User: The target is a YabP/YqfC family sporulation protein from Alicyclobacillus.

Target sequence: MRKLRKAWKRRASEWLSLPPATVAGVARVLIVADEQVVMENIVGLERVDESEIVVDIGRAHVRLAGEGFEVTLAVSGEIHVRGRVHHIEFIRRRGNER

Starting minibinder sequence: EEEEEARELVRILERLGFRVKARIRLSPRSALRFILRFWKLLQSVGASDFAIRYFPRTGELEVEVER

Predicted structure:
Amino acid sequence: MRKLRKAWKRRASEWLSLPPATVAGVARVLIVADEQVVMENIVGLERVDESEIVVDIGRAHVRLAGEGFEVTLAVSGEIHVRGRVHHIEFIRRRGNER
Amino acid sequence: EEEEEARELVRILERLGFRVKARIRLSPRSALRFILRFWKLLQSVGASDFAIRYFPRTGELEVEVER
């Protein structure tokens, strides 16, 4: 079984001569009907619950609200969720400097 | 018992030397909790190639880590 934990190519970082941390990978949210969500290039998991999942994508948090949530796969930077999805919110993180 | 606290977070990632390959029987609710705990632990110790899977049909959580 292969792990999908690879950055295939980091061209922007090399061309800009910047540390990878300053060139954010773009989080991707893939929604399959109201039953599956795959999130890639995430920064971290904040909350994982049967009715709520909150993920940090850097500039924002993604909040899934629903019921019967199951996480079928979690790897570094990626999470796969199944369940009945009622709401998906992007919560901007601008007043949360500490 | 949450299958021995998810086998004590797989013996705290086999004493921080990793090589984890474990399947642990957990209820769906506990699995969610332990997925988060495993994920945070693996991130904090710098593991960059890991997978945590839950198989609802068998009720098992699988944790794999490559070092």

Model: All structures and effects on binding described here are computed estimates, untested by experiment.

User: What happens with binder Phe50 to Leu?

Model: The mutant is a far poorer predicted binder. Phe50, in the binder's second strand, rests against target Val75 and Ser76, whereas with Leu the complex cannot be modeled with confidence. The broad aromatic ring probably provides packing that a smaller side chain cannot. The starting design remains the parent sequence.

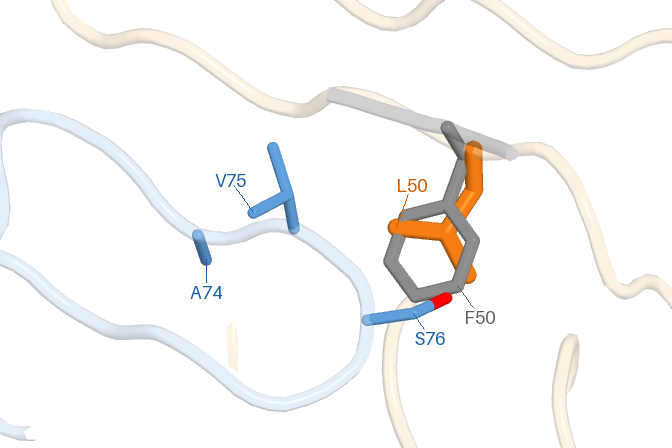
Binder Phe50 to Leu near target Ala74, Val75 and Ser76, with the old side chain gray, the new one orange and target residues blue. Only one of the repeated predictions is pictured each time, with dashes for its possible hydrogen bonds; the text goes by what most predictions agree on, which may be fewer bonds.

User: What about Asp49 to Asn with Val65 to Ile?

Model: This pair makes a poorer predicted binder and is dropped. In a binder loop, Asp49 lies against target Arg5, but Asn keeps no stable contact. Position 65, in the third strand, has no lasting target contact with either residue. Binder Pro56 also loses its packing on target Glu70. Neither substitution can be singled out.

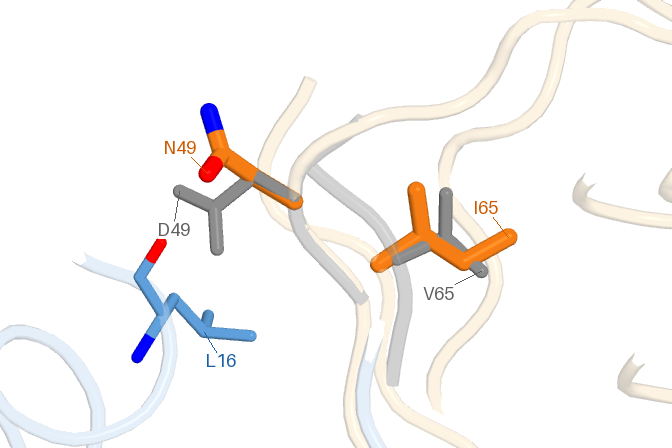
Asp49 to Asn and Val65 to Ile, with the old binder laid onto the new pose and target Leu16 drawn.

User: And Asp49 to Asn with Glu64 to Arg?

Model: The result is a poorer predicted binder, so the parent sequence stays. The contact with target Arg5 again disappears, while binder Arg29 gains packing against target Glu50. Neither Glu nor Arg at third-strand position 64 steadily touches the target, leaving the cause unclear.

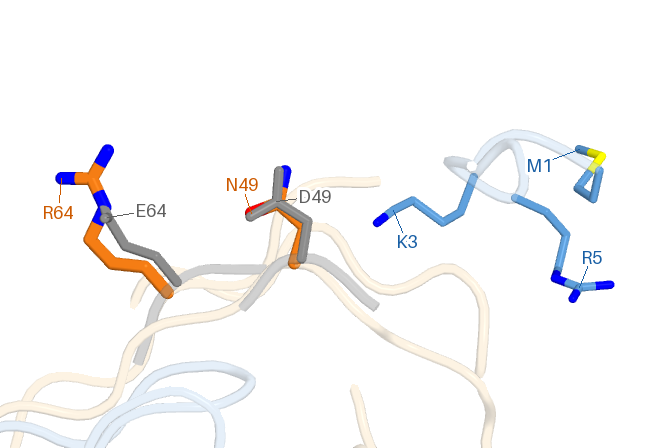
Asp49 to Asn and Glu64 to Arg, with target Met1, Lys3 and Arg5.

User: How does Ala51 to Glu fare?

Model: Predicted binding is about the same. In the second strand, Ala only grazes target Leu73, Ala74 and Val75, while the longer Glu packs against Leu73 and Val75. Placing a charge beside hydrophobic residues may offset the added contact. Ala51 stays.

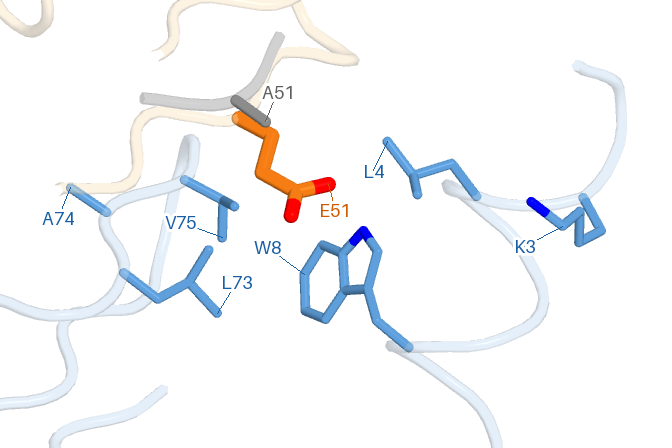
Ala51 to Glu, with target residues including Leu73, Ala74 and Val75.

User: What does Asp49 to Asn do alone?

Model: It gives a comparable predicted binder and is not kept. Asn gives up target Arg5 and just brushes Met1 and Leu4, while binder Trp39 gains contact with target Ser76. The Arg5 contact thus seems dispensable, and the earlier paired losses probably involve the other substitutions, alone or in combination with Asn49.

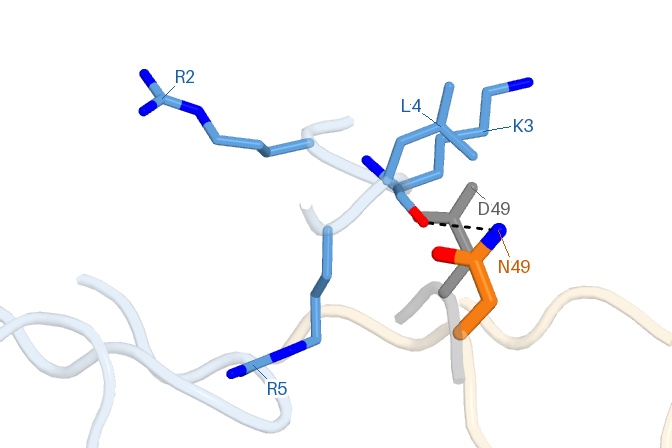
Asp49 to Asn, with target Arg2, Lys3, Leu4 and Arg5.

User: What about Glu62 to Ile?

Model: There is little change in predicted binding. Neither side chain at this third-strand position holds a target contact, which may explain the tolerance. Binder Trp39 picks up packing on target Ile42 without evident benefit, and Glu62 stays.

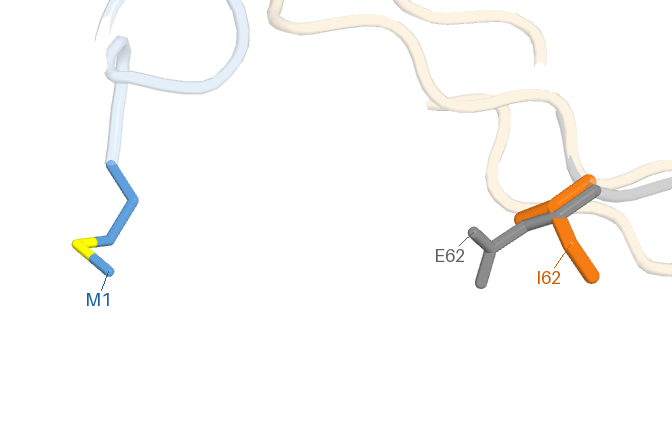
Glu62 to Ile, with target Met1.

User: And Gln43 to Glu with Glu66 to Gln?

Model: Together they yield a much poorer predicted binder. In the parent sequence, helix residue Gln43 skims target Val43, and loop residue Glu66 skims target Lys3. The mutant has no reliably modeled binding arrangement. Moving a negative charge could be responsible, but such light contacts do not explain the loss. Both substitutions are discarded.

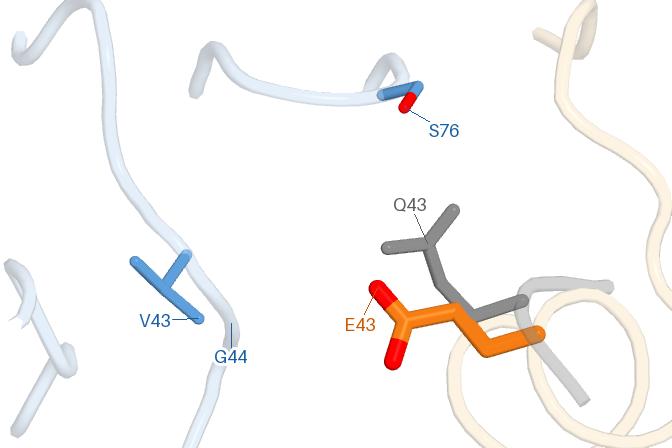
Gln43 to Glu, with target Val43, Gly44 and Ser76.

User: What happens with Leu32 to Asn and Gln43 to Lys?

Model: This mutant is a better predicted binder and becomes the parent sequence. Both positions lie in the binder's helix. Leu32 packs against target Val48, Asp49, Glu50, Glu70 and Val71. Asn retains the Val48 contact and hydrogen bonds to the backbone of target Phe69 and Val71. Lys43 replaces a glancing contact with target Val43 by a hydrogen bond to Ser76. A small amide plausibly suits exposed backbone, and a long amine can reach a hydroxyl, but the credit cannot be divided between them.

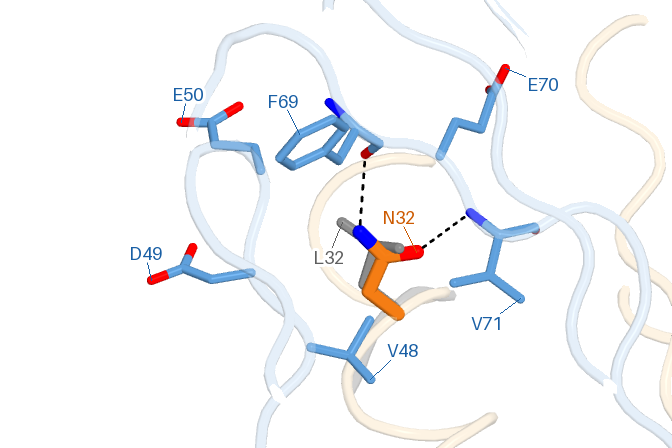
Leu32 to Asn, with target Val48, Asp49, Glu50, Phe69, Glu70 and Val71.

User: How about Tyr54 to Trp?

Model: Trp54 makes a better predicted binder, and it joins Asn32 and Lys43 in the parent sequence. Like Tyr, it forms a backbone-to-backbone hydrogen bond from the second strand to target Thr72. It also packs against target Glu70 and hydrogen bonds to it. The gain probably comes from the indole, which offers both a broad face and an NH donor.

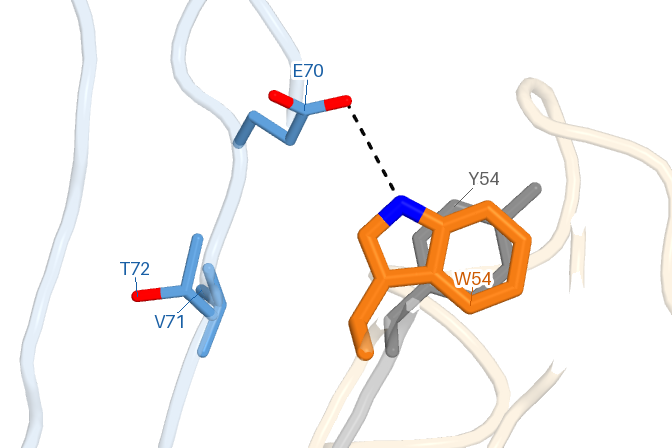
Tyr54 to Trp, with target Glu70, Val71 and Thr72.

User: What about Asp49 to Asn with Ile52 to Leu?

Model: The mutant is a similar predicted binder and is set aside. In this parent sequence, loop position 49 has no persistent target contact as Asp or Asn. In the second strand, Leu52 preserves both the packing and the backbone hydrogen bond that Ile makes with target Ala74.

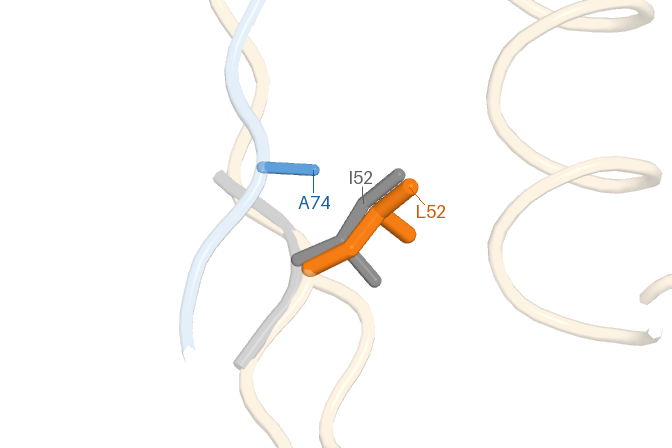
Ile52 to Leu in the paired mutant, with target Ala74.

User: And Ile52 to Leu by itself?

Model: Predicted binding again holds about level. The contacts with target Ala74 persist, presumably because the hydrogen bond uses the main chain and both side chains are hydrophobic and alike in size. Ile52 stays.

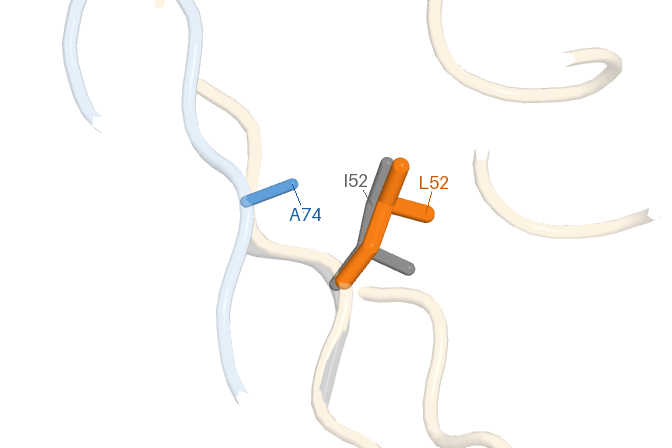
Ile52 to Leu alone, with target Ala74.

User: What do Asn32 to Asp and Asp49 to Leu do?

Model: They produce a far poorer predicted binder and are rejected. Asp32 lies against target Val48 and Asp49 but lacks the hydrogen bonds Asn makes to the backbone of Phe69 and Val71. Binder position 49, previously unengaged, now packs on target Trp8. The missing bonds are a likely cause, though this pair alone cannot establish that.

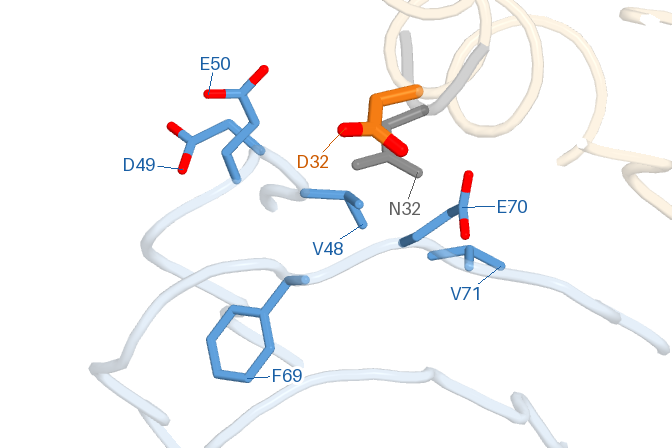
Asn32 to Asp, with target Val48, Asp49, Glu50, Phe69, Glu70 and Val71.

User: How does Asp49 to Asn alone fare in the current parent sequence?

Model: It is neither a better nor a poorer predicted binder. Neither residue settles against the target, so this loop charge appears to matter little. The parent sequence is unchanged.

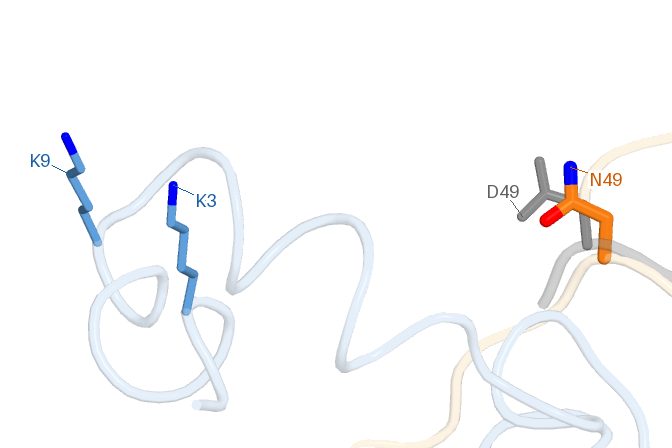
Asp49 to Asn, with target Lys3 and Lys9.

User: What about Trp39 to Asp?

Model: A much poorer predicted binder results, so Trp39 stays. From the helix, Trp covers target Gly44, Leu45 and Ser76 and hydrogen bonds to the Val75 backbone. Asp keeps only the Leu45 contact, probably because it is too small and has no side-chain donor. Binder Lys43 switches its hydrogen bond from target Ser76 to the Val43 backbone. New contacts, a salt bridge from binder Arg29 to target Glu50 and packing of binder Leu36 on target Val48, do not compensate.

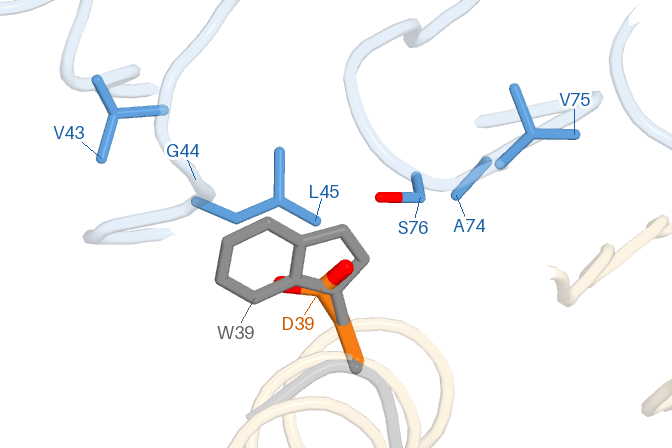
Trp39 to Asp, with target Val43, Gly44, Leu45, Ala74, Val75 and Ser76.

User: And Phe50 to Ile?

Model: This is a far poorer predicted binder, and Phe50 is retained. Where Phe packs against target Val75 and Ser76, Ile makes only faint contact with them and Ala74. Binder Lys43 loses its bond to Ser76, although binder Ser48 gains a backbone hydrogen bond there and Leu36 meets target Val48. Taken with Leu50, this suggests that hydrophobicity is insufficient without the ring's size and shape.

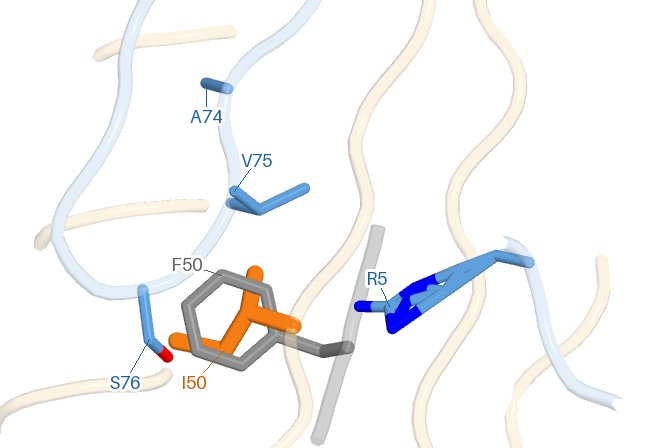
Phe50 to Ile, with target Arg5, Ala74, Val75 and Ser76.

User: What does Asn32 to Asp do on its own?

Model: It suffices to make a much poorer predicted binder and is not adopted. Packing on target Val48 survives, but the hydrogen bonds to the Phe69 and Val71 backbone vanish. Asp has nearly the shape of Asn yet lacks its amide donor, and its charge may be unwelcome near target Asp49, Glu50 and Glu70. This could also account for the loss when it is paired with Leu49.

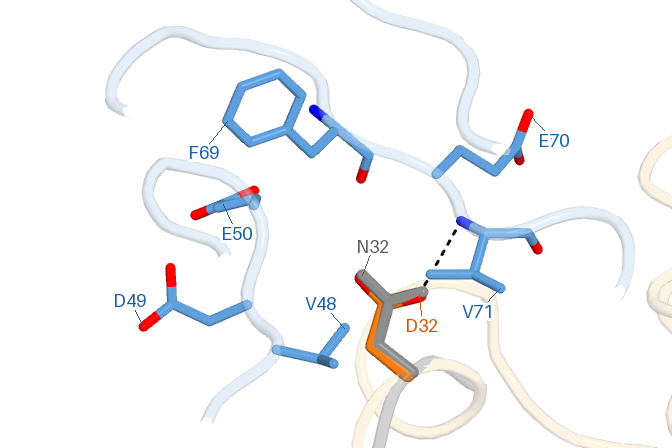
Asn32 to Asp alone, with target Val48, Asp49, Glu50, Phe69, Glu70 and Val71.

User: What about Trp39 to Asp with Gly59 to Gln?

Model: The combination is a far poorer predicted binder, leaving the parent sequence in place. Asp39 again holds only target Leu45, binder Lys43 loses target Ser76, and binder Leu36 gains target Val48. Third-strand position 59 has no stable target contact as Gly or Gln. Since Asp39 alone causes a large loss, it probably dominates here.

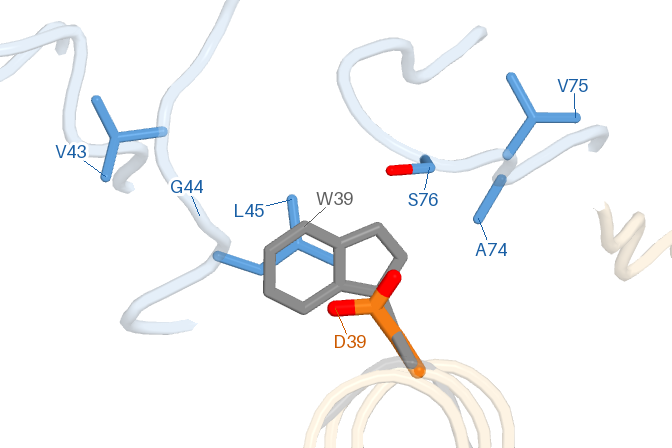
Trp39 to Asp in the paired mutant, with target Val43, Gly44, Leu45, Ala74, Val75 and Ser76.

User: Which design is best overall, and what does this target want?

Model: The best carries Leu32 to Asn, Gln43 to Lys and Tyr54 to Trp. It is a far better predicted binder than the starting design, with a confidently modeled interface.

Final sequence: EEEEEARELVRILERLGFRVKARIRLSPRSANRFILRFWKLLKSVGASDFAIRWFPRTGELEVEVER

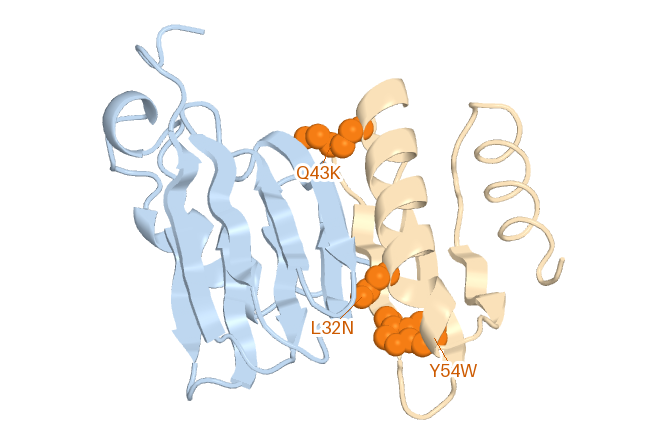
The whole final complex, with the target pale blue, the binder pale orange and side chains that differ from the start as orange spheres.

The predictions favor a binder that pairs a strand with the target's backbone at Thr72 and Ala74 and lays a helix alongside. On that strand, they favor aromatic Phe50 against target Val75 and Ser76, Ile or Leu at 52, and Trp54 for packing and hydrogen bonding with target Glu70. Binder Arg53 and Pro56 add contacts with target Leu73 and Glu70, respectively.

On the helix, they favor a neutral amide at 32 for the backbone of target Phe69 and Val71, and bulky Trp39 over target Gly44 and Leu45, bonded to the Val75 backbone. Hydrophobic Ile35 and Leu36 cover target Val71 and Leu45. Lys43 reaches target Ser76, though its separate benefit is unresolved.

The substitutions tried singly at binder positions 49, 51 and 62 make little predicted difference. The clearest things to avoid, by these predictions, are Asp at 32 or 39 and Leu or Ile in place of the ring at 50.